# Reshaping a nanobody against a bacterial alpha-L-rhamnosidase

A leucine sits on a short helix of the target, a bacterial alpha-L-rhamnosidase, with an isoleucine, an aspartate and a serine close by. Neighbouring strands present arginines, and a loop adds a lysine, a tryptophan and several serines. The binder facing this mixed surface is a nanobody of 115 residues. All structures and effects described here come from computation, and none has been confirmed by experiment.

The target sequence, possibly a single domain of the enzyme: MKVSQLRCEYLDNPLGIDEREPRLSWIVTSEARGQRQTAYQIRVASDIDKLLSGKADLWDSGKVASDETVNVVYQGKPLVSRQRCFWQVRVWDKNSNVSKWSSSARWSMGLLNKEDWQSE

The starting nanobody: QVQLVESGGALVQPGGSLRLSCAASGFTDPPDTLRWYRQAPGKEREWVAGMLADQGITSYEDSVKGRFTISRDDARNTVYLQMNSLKPEDTAVYYCNVDAYGNYWGQGTQVTVSS

Here is the predicted structure of the unmutated complex.
Amino acid sequence: MKVSQLRCEYLDNPLGIDEREPRLSWIVTSEARGQRQTAYQIRVASDIDKLLSGKADLWDSGKVASDETVNVVYQGKPLVSRQRCFWQVRVWDKNSNVSKWSSSARWSMGLLNKEDWQSE
Amino acid sequence: QVQLVESGGALVQPGGSLRLSCAASGFTDPPDTLRWYRQAPGKEREWVAGMLADQGITSYEDSVKGRFTISRDDARNTVYLQMNSLKPEDTAVYYCNVDAYGNYWGQGTQVTVSS
Repeated sequence: MKVSQLRCEYLDNPLGIDEREPRLSWIVTSEARGQRQTAYQIRVASDIDKLLSGKADLWDSGKVASDETVNVVYQGKPLVSRQRCFWQVRVWDKNSNVSKWSSSARWSMGLLNKEDWQSE
Repeated sequence: QVQLVESGGALVQPGGSLRLSCAASGFTDPPDTLRWYRQAPGKEREWVAGMLADQGITSYEDSVKGRFTISRDDARNTVYLQMNSLKPEDTAVYYCNVDAYGNYWGQGTQVTVSS
């Protein structure tokens, strides 16, 4: 199984998200008929260096038993204004085989508090 | 079975260059998330470089930026670390790491930078 088209709030690599717990989504494909996702794992890091070093400083979901590939709500450390987020996902199939990690994707937070607007 | 075998470690003078290789075998698909770590005597293992090979994204620990280059040879499933302008502080055992269907490590190769 292959994971692609990672989206945050249903957008490709968005900037300035104002939803504090954004919804994540991806697409799973397989050449095998009847294959399906049975679990996922998400890693989110504050910069690409940390993601590439295997340090998920914002969120590591661990293996979550689920067939959901849409509307997966961010449940990591509280996000702050202008936070950059870099993430990957991998999935398990019905035979418990795990995929490779997806290509990395990203999003950033907008100004989440009124006070942040005044400091501009 | 998955195996990672590092090679190319040697004794080299300061300012010299060295190319490390990591032969990856037993993977169903070529590995994509590739890393190098190092461990100096008495220190913890530290990340040195990483890549997302399919996206062509690379990243480096600050002390090696501009001196080290991570790359992959798709034809042979080999990960490289080109190390230039070597310093005594680069003396360590260097480990290849693949984060794919699991987290896989090689046995390491010794690099010594000394006069």

Residues are numbered sequentially along each chain, not by an antibody scheme. Both chains begin with an L52, so it matters whose residue is meant; changes always belong to the binder.

In the starting model, binder CDR2 lies against the target's helix and its S103 and S104. CDR3 meets target R43, R90 and the loop from V98 to W101, while CDR1 reaches target L52 and K100. Each design is built on the best one so far, called the reference, and compared with it.

## 1. G50K

Should the binder carry G50K, its predicted affinity for the target falls. This CDR2 glycine only grazes target L52, and with lysine in its place the model finds no reliable binding arrangement. A long, charged side chain probably cannot be accommodated so near the leucine. The starting design remains the reference.

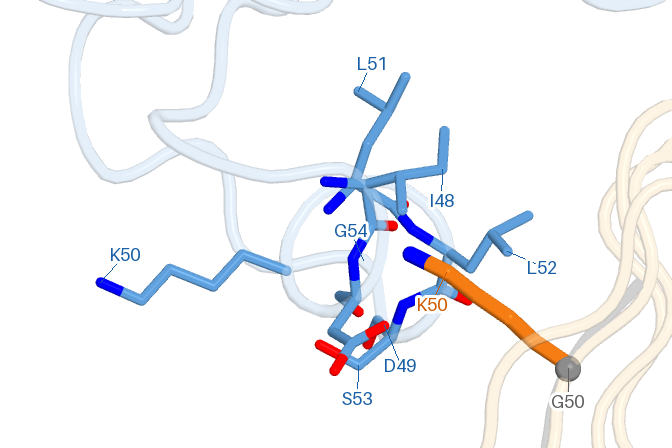
G50K laid onto the earlier pose beside target residues I48 to G54, with the old side chain in gray, the new one in orange and the target's residues in blue. Each close-up shows one of several predicted models, with close polar atoms joined by dashes; the text counts only contacts that most of the models share.

## 2. L52F

Predicted binding under L52F is greatly improved. The binder's CDR2 leucine rests against target L52 and S104. Phenylalanine keeps these contacts and extends to target I48, L51 and Q88. Its broad ring appears to cover a largely hydrophobic patch that leucine only partly reaches. This design becomes the reference.

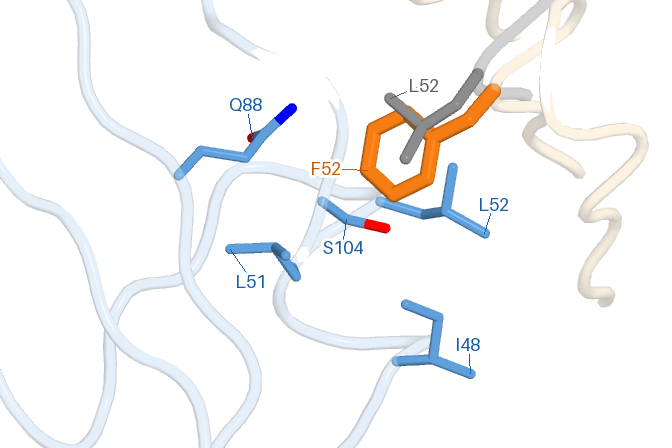
L52F with target I48, L51, L52, Q88 and S104.

## 3. R35S

The computed affinity conferred by R35S exceeds that of the reference. In CDR1, arginine hydrogen-bonds to the backbone of target L52 and leans on L52 and S53, but it also brings a positive charge near target R43. Serine only brushes target L52, which binder W47 now contacts. Relief of charge repulsion may outweigh the lost hydrogen bond in this setting. R35S is carried forward with L52F.

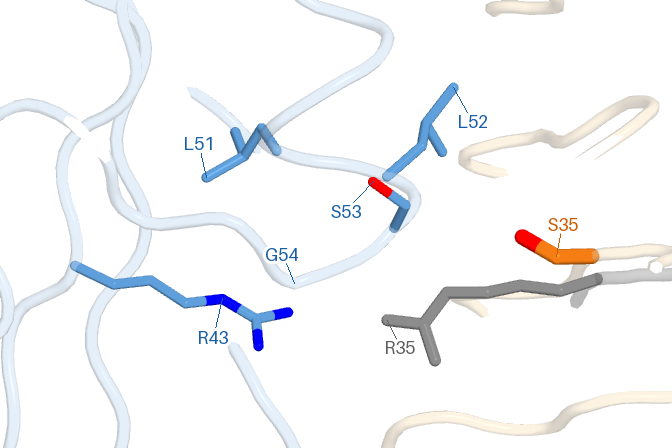
R35S with target R43 and L51 to G54.

## 4. F52I

With F52I, the modelled affinity falls sharply. Of the patch covered by the ring, isoleucine retains only target L52. Binder I57 picks up target I48, but binder Q55 loses a hydrogen bond to target S104, and binder A100 loses its backbone bond to target R90. Hydrophobicity alone seems insufficient without the ring's reach, and F52 stays.

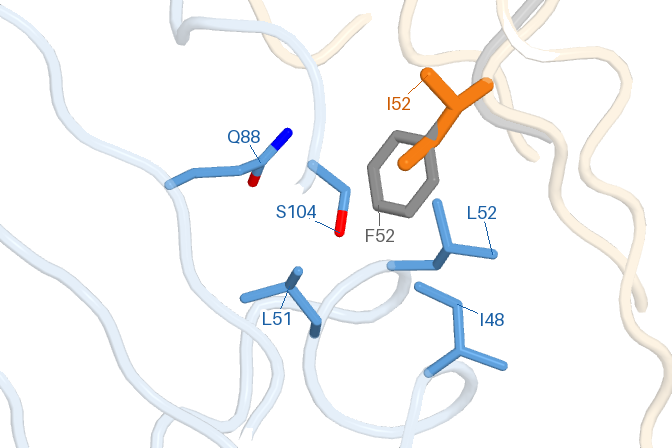
F52I with target I48, L51, L52, Q88 and S104.

## 5. D99E

D99E makes the binder hold the target about as well as before, according to the prediction. Either acid at this CDR3 position forms a salt bridge with target R43. The longer glutamate rests against target W101 instead of hydrogen-bonding to it, while binder D29 and P30 let go of target K100 and binder A100 loses its bond to target R90. The preserved charge pair may be what counts most. The reference keeps D99.

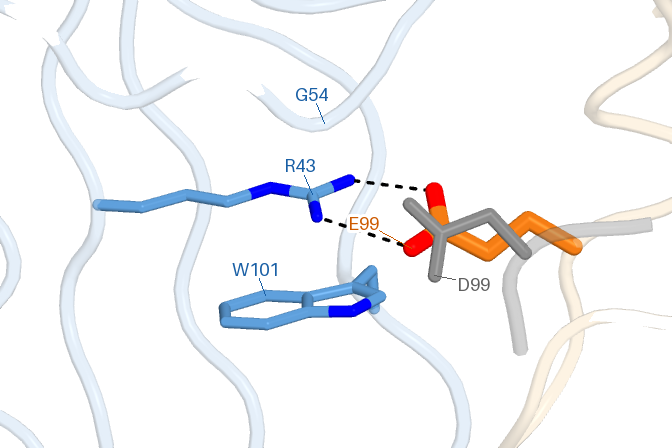
D99E with target R43, G54 and W101.

## 6. F52I + A100I + Y101F

Should the binder carry F52I + A100I + Y101F, its expected affinity drops steeply. No dependable pose emerges. In the reference, binder A100 and Y101 bond through their backbones to target R90, and Y101 lies along target V98, S99 and K100. F52I is already very costly alone, so the design says little about the CDR3 changes. None is kept.

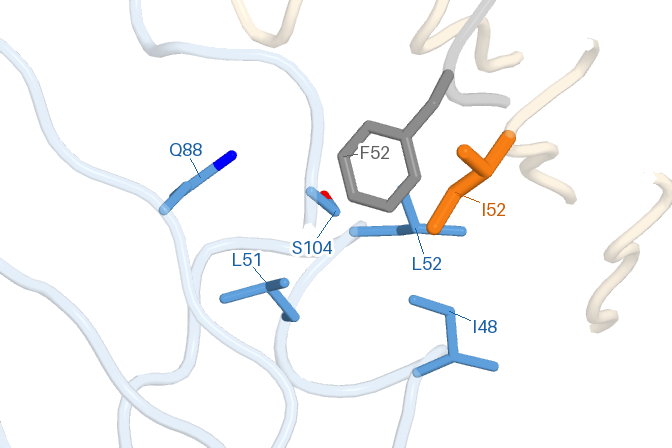
F52I with target I48, L51, L52, Q88 and S104.

## 7. G50V

Computed binding under G50V is severely impaired. Valine might seem a natural partner for target L52, which the glycine barely reaches, yet the model cannot place the binder with confidence. Since an uncharged side chain also fares badly, space or backbone shape is a likelier constraint than charge. G50 stays.

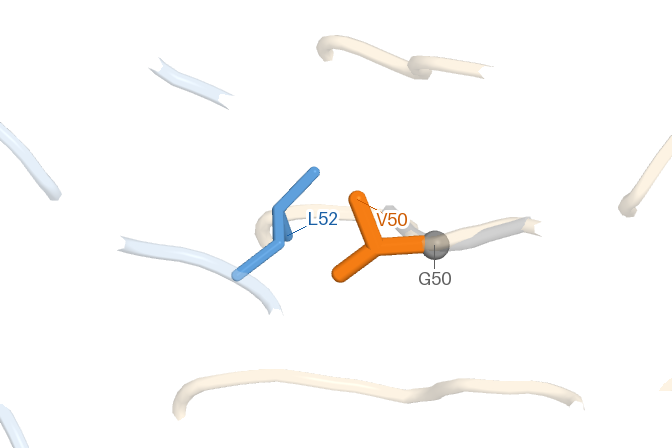
G50V laid onto the earlier pose beside target L52.

## 8. G102N

The predicted affinity conferred by G102N trails that of the reference. This CDR3 glycine skims target R90, whereas asparagine makes no lasting contact. Binder S35 gains a hydrogen bond to the backbone of target L52, but binder D99 loses its links to target R43 and W101, and binder A100 its bond to target R90. Glycine may allow a loop shape that positions these neighbours, and it is retained.

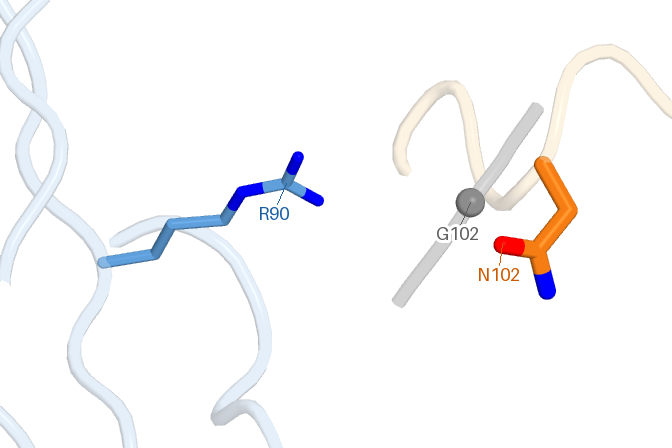
G102N with target R90.

## 9. S59Y

With S59Y, the expected affinity falls a long way. The CDR2 serine hydrogen-bonds to target D49, and the tyrosine variant yields no trustworthy pose. Tyrosine also has a hydroxyl, but at the end of a rigid ring, probably too far out to make the same bond. The reference is unchanged.

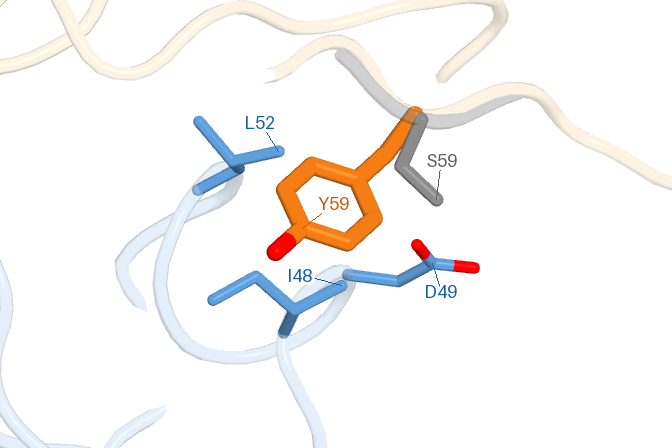
S59Y laid onto the earlier pose near target I48, D49 and L52.

## 10. S59I

S59I makes the binder a much weaker partner in the prediction. Again the model settles on no clear arrangement. Isoleucine is smaller than tyrosine but cannot donate a side-chain hydrogen bond to target D49. Together, the results suggest that this aspartate needs a well-placed polar partner, and S59 stays.

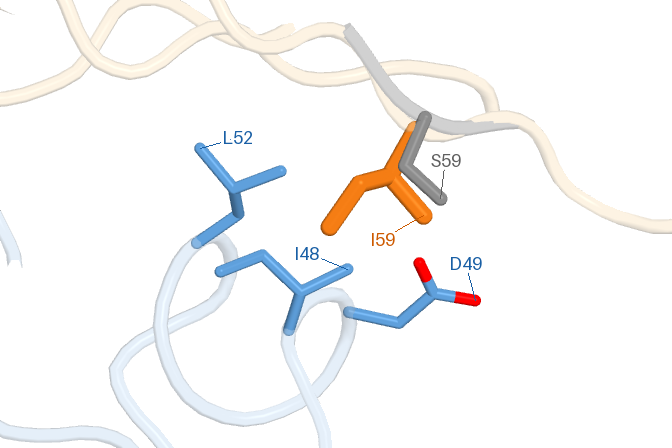
S59I laid onto the earlier pose near target I48, D49 and L52.

## 11. Q55L

Should the binder carry Q55L, its modelled affinity declines. The CDR2 glutamine lies against target S103 and hydrogen-bonds to both the backbone and the side chain of target S104. Leucine keeps only the contact with S103. Similar bulk apparently cannot replace the amide on this polar stretch, so Q55 is kept.

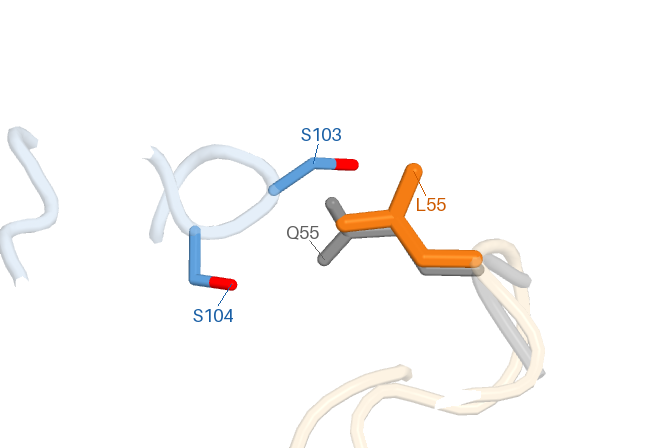
Q55L with target S103 and S104.

## 12. F52M + S59R + G102A

Predicted binding under F52M + S59R + G102A is heavily impaired. Methionine covers much of the ring's patch but misses target Q88. Arginine forms a salt bridge with target D49 and lies against target I48 and L52, while alanine has no persistent contact. Binder D99 gains packing against target W101, and binder Y101 loses target K100.

These plausible contacts do not explain so large a loss, and no single change can be blamed. The reference stands.

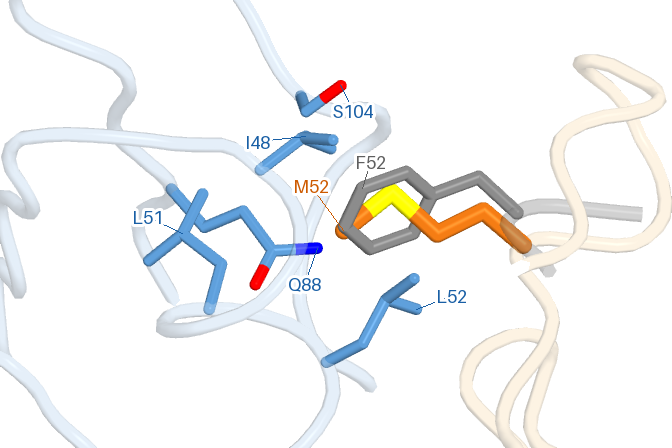
F52M with target I48, L51, L52, Q88 and S104.

## 13. G50Y

The computed affinity conferred by G50Y lies far below that of the reference. Glycine's light touch on target L52 gives way to a complex the model cannot resolve with confidence. Charged, branched and aromatic replacements have all fared poorly, which suggests little room for a side chain here. G50 is retained.

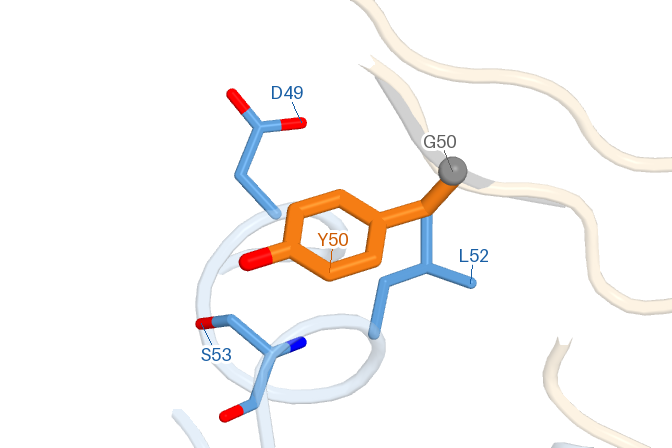
G50Y laid onto the earlier pose near target D49, L52 and S53.

## 14. T33S + S35N + G102F

With T33S + S35N + G102F, the predicted affinity plunges. No credible pose remains. The original residues all make only glancing contacts: binder T33 with target R43, L52 and Q88, binder S35 with target L52, and binder G102 with target R90. Losing the glycine is a reasonable suspect given G102N, but the CDR1 changes may contribute. All are set aside.

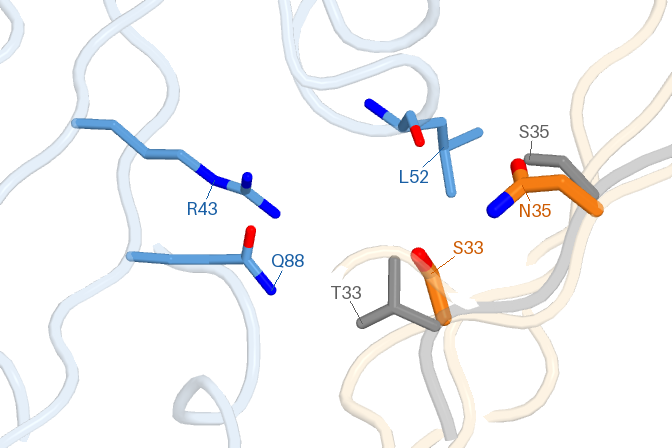
T33S and S35N laid onto the earlier pose near target R43, L52 and Q88.

## 15. S35R + I57L + A100D

S35R + I57L + A100D makes the binder grip the target better in the model. The restored arginine again bonds to the backbone of target L52 and touches S53, still close to the like charge of target R43. In CDR2, leucine settles against target I48 and L52, where isoleucine only skirted I48 and S104. In CDR3, aspartate trades alanine's backbone bond to target R90 for contact with target K100 and a hydrogen bond to the backbone of target W101.

The surroundings shift too. Binder D54 forms a salt bridge with target K100, which binder D29 and P30 release. Binder S59 now presses against target D49 and L52, and binder W47 leaves target D49.

No change can be credited individually. Since R35S helped earlier, arginine may suit the new arrangement, or the other changes may simply outweigh its cost. The whole set enters the reference.

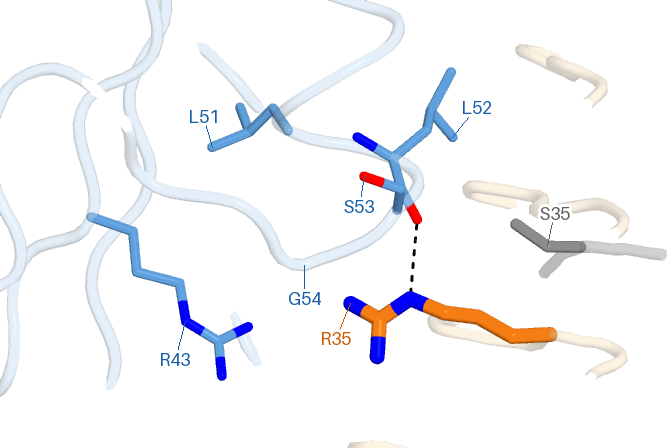
S35R with target R43 and L51 to G54.

## 16. Y101R

Should the binder carry Y101R, its expected affinity falls markedly. The CDR3 tyrosine rests on target S99 and K100. Arginine keeps those contacts, adds packing and a backbone-directed hydrogen bond at target V98, and bonds through its own backbone to target R90.

Target K100, however, switches its salt bridge from binder D54 to D29 and bonds again with binder P30. Binder S59 loses target L52, and binder D99 its backbone bond to target W101. That rearrangement, or an added positive charge near target R90 and K100, may outweigh the new contacts. Y101 stays.

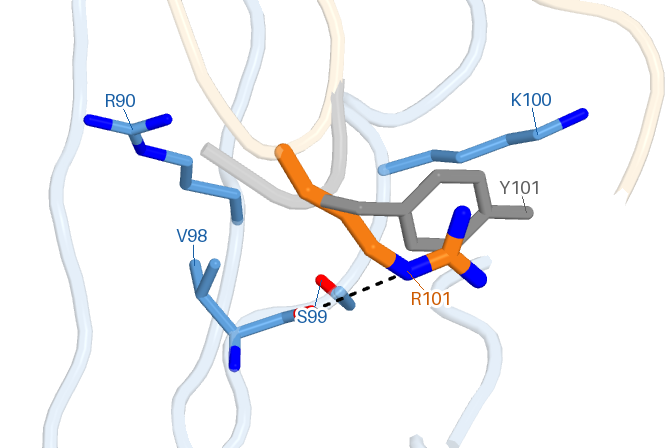
Y101R with target R90, V98, S99 and K100.

## 17. D54E + Q55L + G102W

Modelled binding under D54E + Q55L + G102W is greatly impaired. The binder has no well-defined pose. The changes lengthen the acid paired with target K100, remove the amide bonded to target S104, and put a large ring where glycine grazes target R90 and V98. Earlier losses at positions 55 and 102 make both suspect, while the effect of D54E remains unknown. The reference is unchanged.

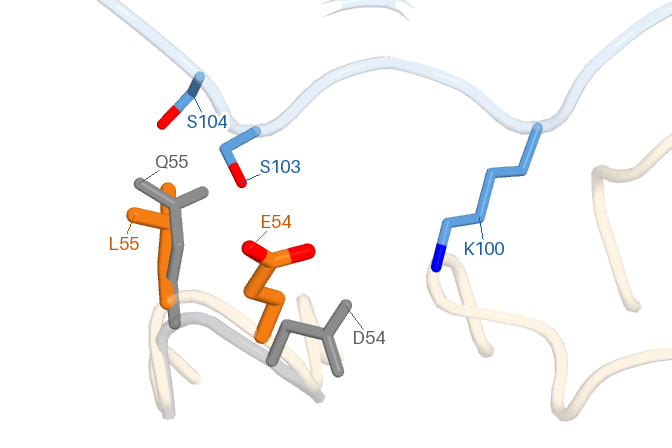
Q55L and D54E laid onto the earlier pose near target K100, S103 and S104.

## What this target wants from a binder

The best design overall is design 15. It differs from the start by L52F + I57L + A100D, with position 35 back at arginine. Its interface is modelled with confidence, and its predicted binding is far better than that of the starting nanobody.

Its sequence: QVQLVESGGALVQPGGSLRLSCAASGFTDPPDTLRWYRQAPGKEREWVAGMFADQGLTSYEDSVKGRFTISRDDARNTVYLQMNSLKPEDTAVYYCNVDDYGNYWGQGTQVTVSS

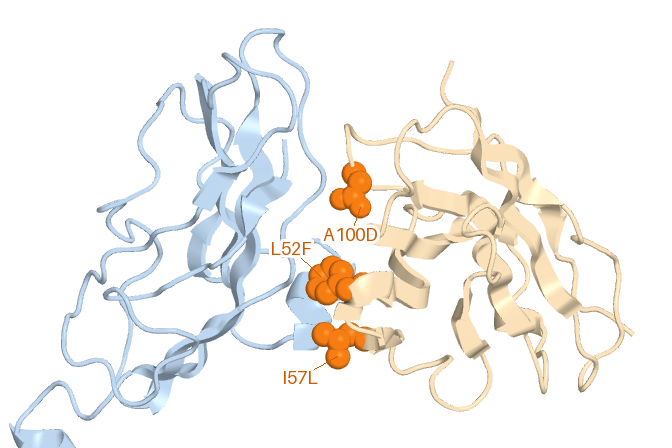
The whole final complex, with the target in pale blue, the binder in pale orange and the side chains that differ from the start as orange spheres.

The predictions favor an aromatic ring at binder position 52, covering target L51, L52 and S104; this is the largest gain traceable to a single change. Around it, they favor a small hydrogen-bond donor at binder 59 for target D49 and an amide at binder 55 for target S104. Binder L57 adds hydrophobic contact with target I48 and L52, though its separate value is untested.

Toward the target's basic residues, the predictions favor acids. Binder 99 pairs with target R43 as either aspartate or glutamate, and in the best design binder D54 and D100 meet target K100. Tyrosine is preferred over arginine at binder 101, while the choice between serine and arginine at binder 35 remains open.

The predictions argue against replacing the binder's glycines at 50 and 102, putting isoleucine in place of its F52, or placing hydrophobic side chains at its positions 55 and 59. A lightly touching residue does not necessarily mark space to fill, and added contacts need not bring better predicted binding.